# Varying a helical minibinder against a membrane-anchored ubiquitin-fold protein

A lone histidine stands among the isoleucines and valines of an exposed sheet, with charged residues around the rim. This is the binding site on the target, a membrane-anchored ubiquitin-fold protein from flowering plants. Every structure and binding change here comes from computer prediction, with nothing measured at the bench.

Target sequence: MALQDCIELKFRLADGTDIGPSKYSPATTVATLKEKIIAEWPKDKENGPKTVHDVKLINAGKILENNMTLVESRLPVGELPGGVITMHVVLRPPMPDKNNDKLRKDSTKKTGCSCSIL

Starting binder, 67 residues: SDDEKDELLDYFLIYLMQAPKEKFKEIIEEIRKSLGISKKELKKKFSKRLEKYPEEKRRMILDILSQ

Predicted complex (target, then binder):
Amino acid sequence: MALQDCIELKFRLADGTDIGPSKYSPATTVATLKEKIIAEWPKDKENGPKTVHDVKLINAGKILENNMTLVESRLPVGELPGGVITMHVVLRPPMPDKNNDKLRKDSTKKTGCSCSIL
Amino acid sequence: SDDEKDELLDYFLIYLMQAPKEKFKEIIEEIRKSLGISKKELKKKFSKRLEKYPEEKRRMILDILSQ
Repeated sequence: MALQDCIELKFRLADGTDIGPSKYSPATTVATLKEKIIAEWPKDKENGPKTVHDVKLINAGKILENNMTLVESRLPVGELPGGVITMHVVLRPPMPDKNNDKLRKDSTKKTGCSCSIL
Repeated sequence: SDDEKDELLDYFLIYLMQAPKEKFKEIIEEIRKSLGISKKELKKKFSKRLEKYPEEKRRMILDILSQ
């Protein structure tokens, strides 16, 4: 009865290793899960995530949002009672080089704004 | 919804790029199952998106999806 309020999750990293499994309350937020992933990141791996922004969690064809709870995320909890749900951990990459030139607004601001003074 | 699946495809490719090449076949199968689509369908969805990634990884992924 008491264990029906817990969801057992493991987090699958890209190299095929897992963090967990561990049990979580259905009221646990996705942001809290990401904090656990950061705290429990294997020490023998480099380039681990440092903030919640560095982590995306994917399960059952859904991208999980930080402010959602596990119950709100509609995980497949009831399909296999006592089963472990696997979430895929996607680390935020560095800014992709393609299309970054769209963010060149800094250069145009200087030209458009300062002409009136001098 | 199709918009959520499009965003998922982008994140799954990022995941693949973070994985060792030896894991690509296993990961592609997990992606296919998560999306509930065939290998052929996944190949169609990935082909355009793969153009922005290194050709060697693109070729490996497309070859796996062609088997």

The binder's first helix lies across the sheet, running from target Ile63 and Ile58 toward Val90 and Leu91. From the second helix, binder Glu30 forms a salt bridge with target Arg12 and a hydrogen bond with the histidine, His88. Each variant is compared with the parent sequence, meaning the best design so far.

## Lys48Met

The Lys48Met variant and the parent sequence are predicted to bind about equally. Binder position 48, in the third helix, makes no steady target contact as either residue. The lysine stays.

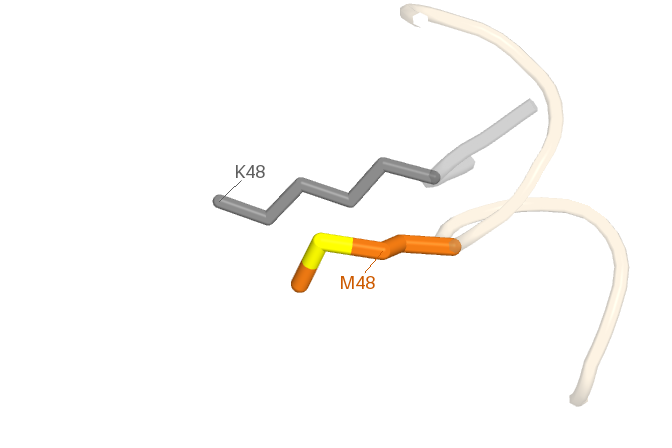
Lys48Met, with the old side chain gray and the new one orange; target residues, blue in these close-ups, are too distant to appear. Dashes in these pictures mark polar contacts in a single prediction; a bond that most other predictions lack is treated as absent in the text.

## Phe12Tyr

In the modelled complex, Phe12Tyr is an affinity-enhancing replacement. Both rings rest against target Ile58 from the first helix. The hydroxyl adds polarity but no identified hydrogen bond, so the contacts leave the gain unexplained. This variant becomes the parent sequence.

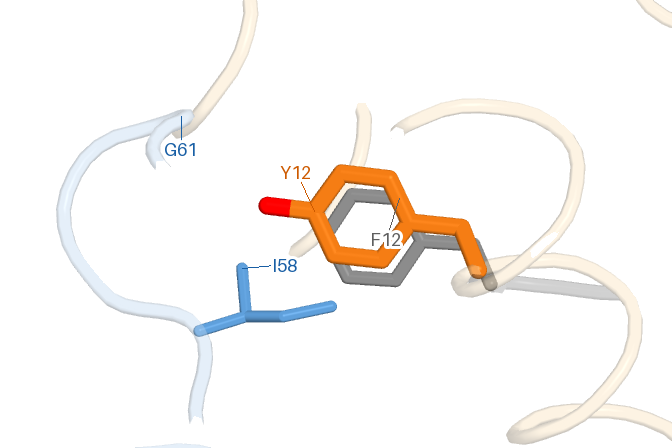
Phe12Tyr beside target Ile58 and Gly61.

## Tyr12Gly + Tyr15Met

Introduced together, Tyr12Gly + Tyr15Met is a predicted setback for binding. Gly12 has no side chain to cover target Ile58, and glycine tends to loosen helices. Binder Tyr15, mid-helix, hydrogen-bonds to the backbone of target Arg12 and Leu13 while nestling against Leu13, Ala14, His88, Val89 and Val90. Methionine keeps only Ala14, His88 and Val90. Either loss could matter, and both tyrosines stay.

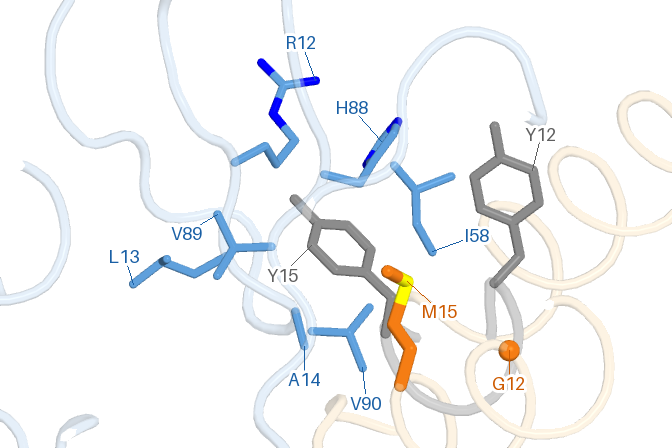
Tyr12Gly + Tyr15Met with target Arg12, Leu13, Ala14, Ile58 and His88 through Val90.

## Glu7Val

Set against the parent sequence, Glu7Val is expected to bind about the same. Early in the first helix, both side chains touch target Ile63, suggesting that glutamate's carbon stem serves as well as valine there. Glu7 is kept.

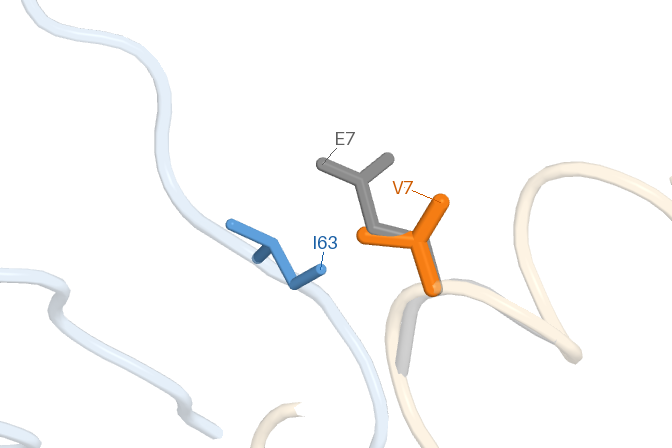
Glu7Val next to target Ile63.

## Ile14Arg + Tyr15Leu

For this complex, Ile14Arg + Tyr15Leu is computed to reduce affinity. Binder Ile14 meets target Val90 and Pro93, whereas arginine reaches only Pro93. Leu15, like methionine, cannot supply the backbone hydrogen bonds and loses target Leu13 and Val89. A greasy side chain alone seems a poor substitute for Tyr15, though Arg14 may share the cost. Neither is retained.

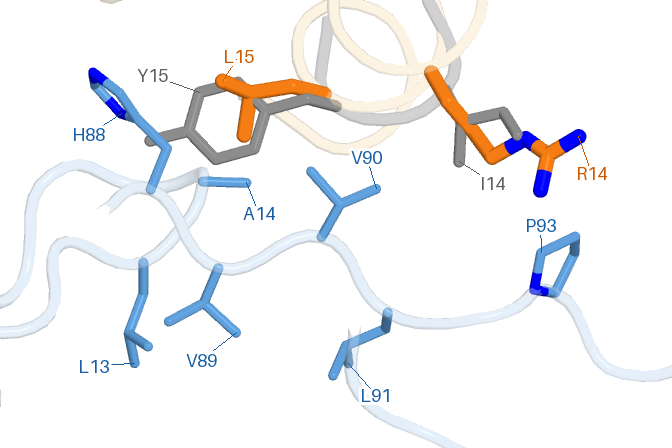
Ile14Arg + Tyr15Leu among target Leu13, Ala14, His88 through Leu91 and Pro93.

## Pro20Tyr + Ser34Leu

In this binder, Pro20Tyr + Ser34Leu is a setback for predicted binding. Position 20, in the loop after the first helix, touches target Asp15 either way, but proline's rigidity may help shape the turn. In the second helix, Ser34 gives up a hydrogen bond to the backbone of target Gly61, and leucine leans on Ala60 instead. The effects cannot be separated, and the pair is dropped.

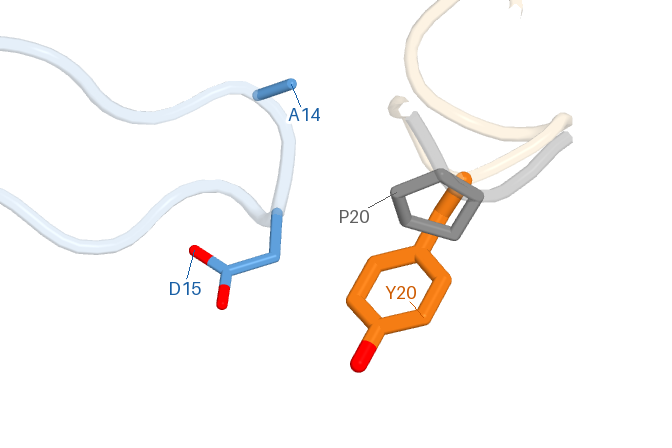
Pro20Tyr near target Ala14 and Asp15.

## Glu26Asp

Glu26Asp and the parent sequence come out about even in predicted binding. The replacement shortens a second-helix side chain and preserves its charge, with no lasting target contact before or after. Glu26 remains.

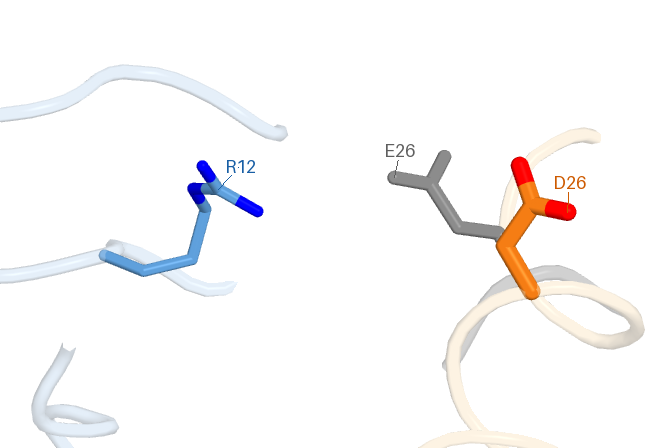
Glu26Asp with target Arg12 nearby.

## Tyr12Phe + Gln18Met

Tyr12Phe + Gln18Met is strongly affinity-reducing in the prediction, which no longer places the binder reliably. In the parent sequence, Gln18 ends the first helix by touching target Leu91 and hydrogen-bonding to its backbone, a bond methionine's side chain cannot reproduce. Phe12 alone simply restores the starting design, which does dock, so suspicion falls on Met18 or the combination. Both are discarded.

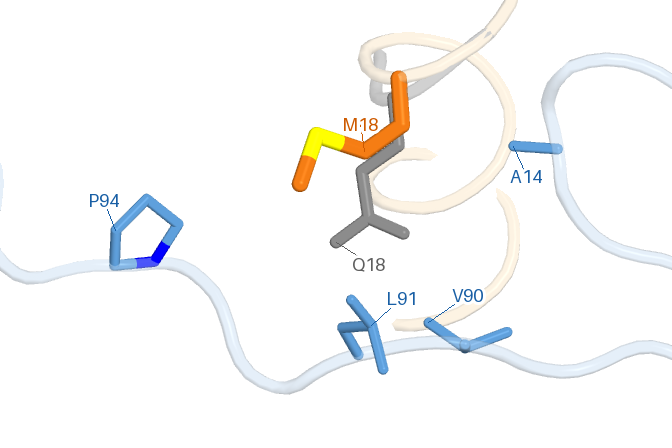
Gln18Met with target Ala14, Val90, Leu91 and Pro94.

## Tyr12Phe + Tyr15Phe

Making Tyr12Phe + Tyr15Phe sets modelled binding back. Both rings keep their packing partners, but Phe15 lacks the hydrogen bonds to the backbone of target Arg12 and Leu13. That is a plausible cost, yet undoing the earlier gain at binder position 12 could itself explain the result. The parent sequence is unchanged.

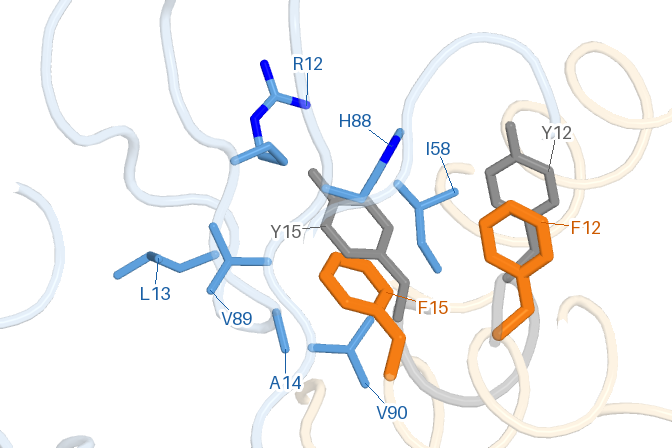
Tyr12Phe + Tyr15Phe against target Arg12 through Ala14, Ile58 and His88 through Val90.

## Ile14Met + Ile61Val

Compared with the parent sequence, Ile14Met + Ile61Val has much the same predicted affinity. Met14 keeps target Pro93 and lets go of Val90, which suggests that this particular contact is dispensable. Binder position 61, in the fourth helix, engages the target in neither form. Both isoleucines stay.

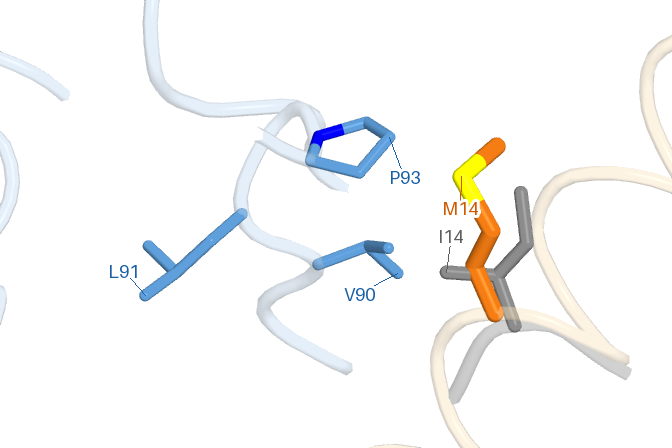
Ile14Met by target Val90, Leu91 and Pro93.

## Tyr15Met + Ser34Met

In complex with the target, Tyr15Met + Ser34Met lowers computed affinity. Met15 again forfeits the backbone hydrogen bonds and the contacts with target Leu13 and Val89. Met34 trades serine's bond to target Gly61 for contact with Ala60, and binder Gln18 stops packing against Leu91. The recurring losses point toward position 15 without isolating it. The variant is set aside.

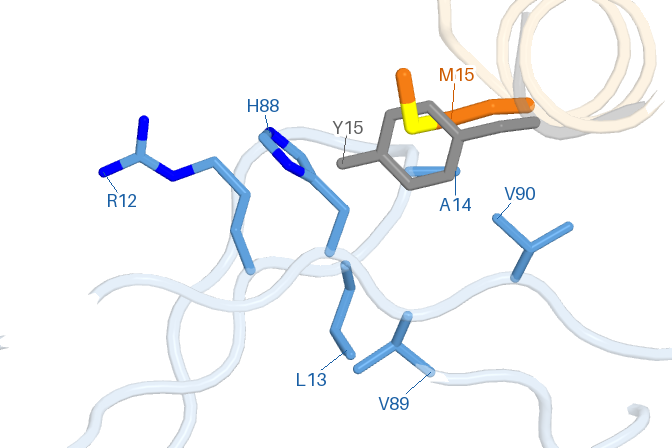
Tyr15Met facing target Arg12 through Ala14 and His88 through Val90.

## Leu8Met + Gln18Asn

Brought into this binder, Leu8Met + Gln18Asn is expected to hinder binding. From the first helix, branched Leu8 spans target Ile58, Gly61 and Ile63, while methionine misses Ile58. Asn18 keeps an amide but is apparently too short for target Leu91, and only grazes Ala14 and Asp15. Both ends of the helix lose contact, and neither replacement is kept.

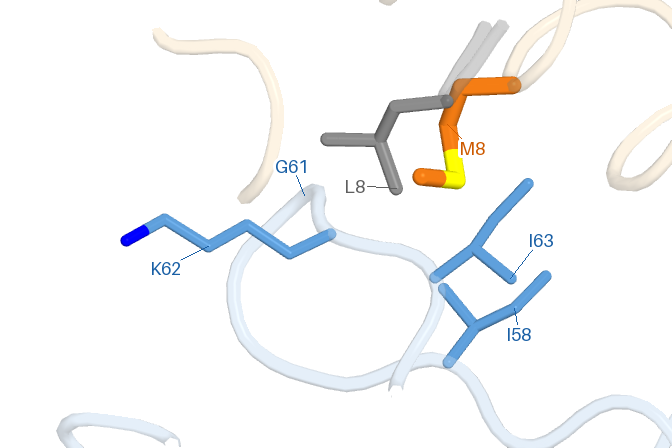
Leu8Met over target Ile58, Gly61, Lys62 and Ile63.

## Ser34Asp + Lys44Arg

The Ser34Asp + Lys44Arg variant is predicted to bind tighter than the parent sequence. Asp34 sits against target Ala60 and Gly61 without serine's hydrogen bond, so that bond appears unnecessary. Position 44, in the third helix, has no steady target contact as lysine or arginine, and binder Gln18 loses its packing on Leu91. These contacts do not readily explain the gain. Both replacements carry forward.

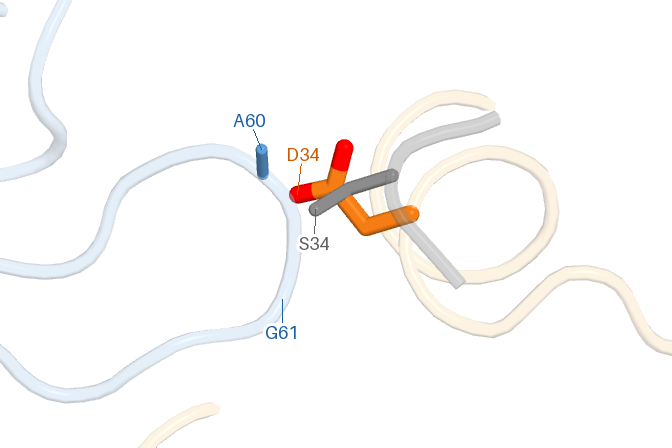
Ser34Asp at target Ala60 and Gly61.

## Glu7Arg + Lys23Arg

For the bound pair, Glu7Arg + Lys23Arg enhances modelled affinity. Arg7 keeps target Ile63 and adds a salt bridge to Glu65. In the second helix, Lys23 merely brushes the target's Ala14 to Gly16 loop, whereas Arg23 hydrogen-bonds to the Ala14 backbone and settles against Asp15 and Gly16. Elsewhere, binder Gln18 regains its Leu91 packing and Tyr11 loses contact with Val90.

Each arginine also approaches a like charge, Arg7 near target Lys56 and Arg23 near target Arg12. The new polar contacts presumably outweigh that repulsion, and both arginines join the parent sequence.

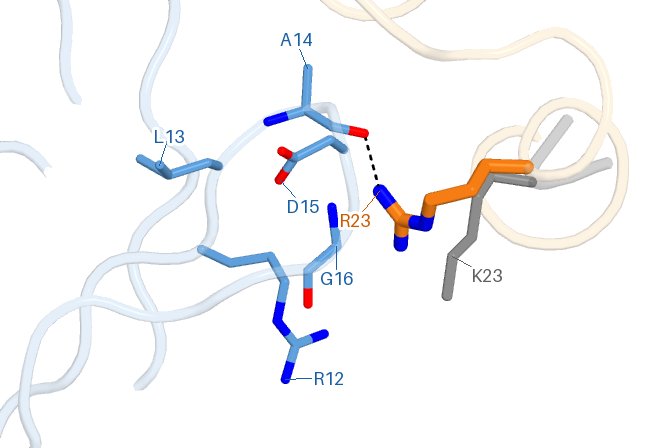
Lys23Arg along target Arg12 through Gly16.

## Tyr12Phe + Ile27Phe

Introduced here, Tyr12Phe + Ile27Phe is a large setback for predicted binding. Phe12 still covers target Ile58. In the second helix, Ile27 only skims target Ala14, while phenylalanine presses on Ala14 and Gly16. Binder Asp34 gains a hydrogen bond to the Gly61 backbone, but Arg7 loses its salt bridge, Tyr15 its bond to Arg12, and Gln18 its Leu91 packing. The bulkier ring may shift the binder, compounding the reversal at position 12. Neither is adopted.

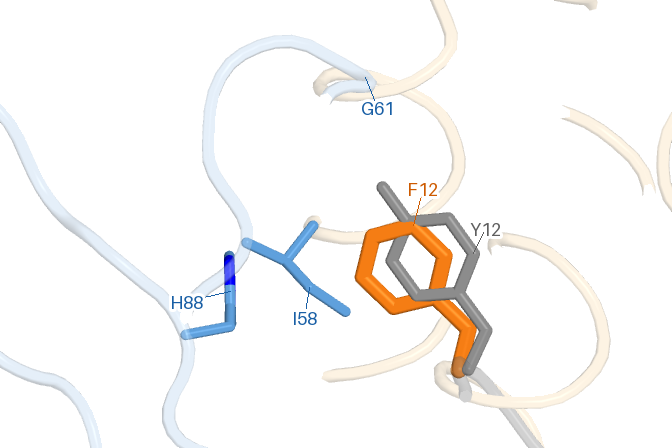
Tyr12Phe with target Ile58, Gly61 and His88.

## Gln18Phe + Glu30Tyr

Relative to the parent sequence, Gln18Phe + Glu30Tyr is predicted to bind far more weakly, with no dependable docked arrangement. Phenylalanine cannot replace the amide's bond to target Leu91, and tyrosine lacks the charge that pairs Glu30 with target Arg12 beside His88. Losing polar anchors on both helices is a likely cause, though their shares are unknown. Gln18 and Glu30 stay.

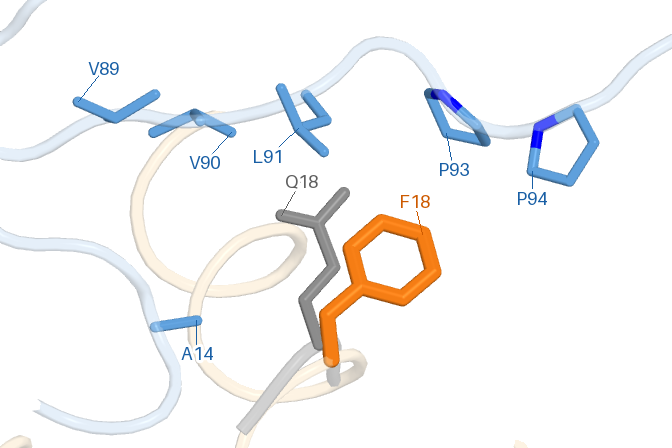
Gln18Phe, overlaid on the earlier design's pose, with target Ala14, Val89 through Leu91, Pro93 and Pro94.

## Leu35Met

By computation, Leu35Met is about affinity-neutral. It exchanges one hydrophobic side chain for another late in the second helix, and neither holds a contact with the target. Leu35 is retained.

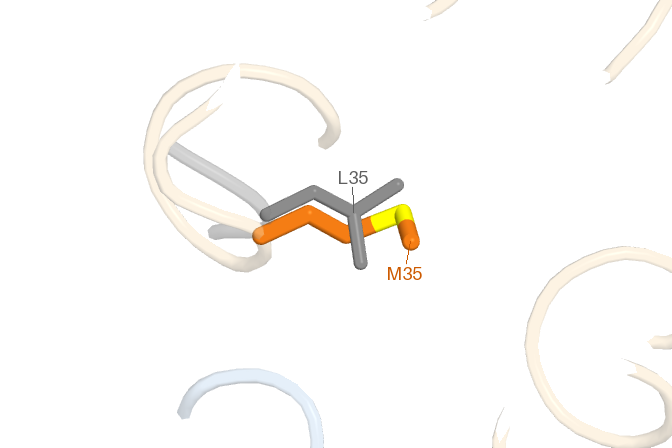
Leu35Met, with no target residue close enough to draw.

## Tyr11Glu + Lys45Phe

Added to this binder, Tyr11Glu + Lys45Phe is a predicted improvement for binding. Glu11, in the first helix, touches target Lys56 and Ile63 just as tyrosine does. Its negative charge may suit Lys56 and the neighboring binder Arg7, although no salt bridge to the target appears. Position 45, in the third helix, makes no steady target contact either way. The pair is kept, with the credit unresolved.

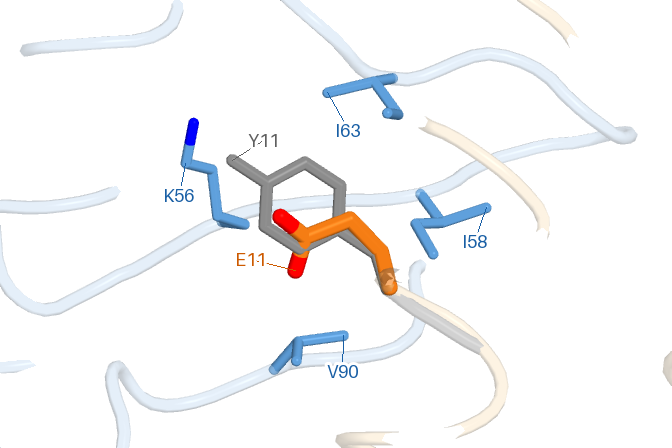
Tyr11Glu, with the old binder overlaid on the new pose, near target Lys56, Ile58, Ile63 and Val90.

## The resulting design

The best design carries Glu7Arg + Tyr11Glu + Phe12Tyr + Lys23Arg + Ser34Asp + Lys44Arg + Lys45Phe. Its interface is modelled with confidence, and its predicted binding is far better than that of the starting design.

Final sequence: SDDEKDRLLDEYLIYLMQAPKERFKEIIEEIRKDLGISKKELKRFFSKRLEKYPEEKRRMILDILSQ

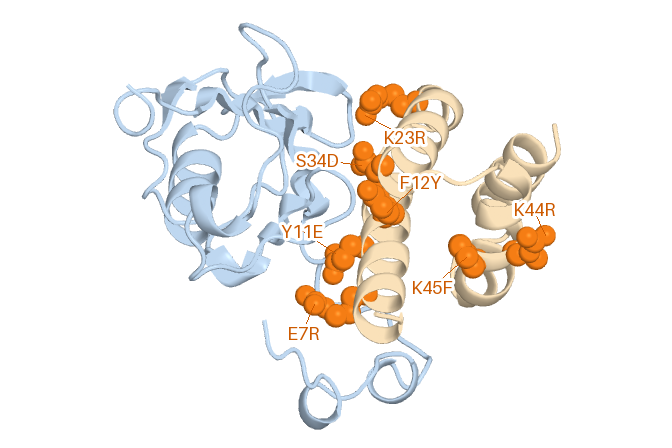
The whole final complex, with the target pale blue, the binder pale orange and side chains that differ from the start as orange spheres.

## What this target wants from a binder

The predictions favor a helix that covers the hydrophobic sheet and hydrogen-bonds to exposed backbone. Binder Tyr15 does both, packing around target His88 to Val90 and bonding to Arg12 and Leu13. Leu8 and Tyr12 cover target Ile58, and tyrosine's advantage over phenylalanine at 12 is the one gain traced to a single replacement. Position 18 appears to need glutamine's amide and reach for target Leu91, while 14 tolerates methionine as well as isoleucine.

Around the rim, the models favor charged residues: Arg7 toward target Glu65, Glu11 beside Lys56, Arg23 at the Ala14 loop, Glu30 against Arg12 and His88, and Asp34 by Ala60. Support for each comes from paired replacements, so the individual assignments are tentative.

With the same caution, the predictions argue against removing Tyr15 or Gln18, giving up Pro20, placing rings at 27 or 30, or putting large hydrophobic residues at 34. The replacements tried at binder positions 26, 35, 48 and 61, which lack steady target contact, leave computed binding about where it was.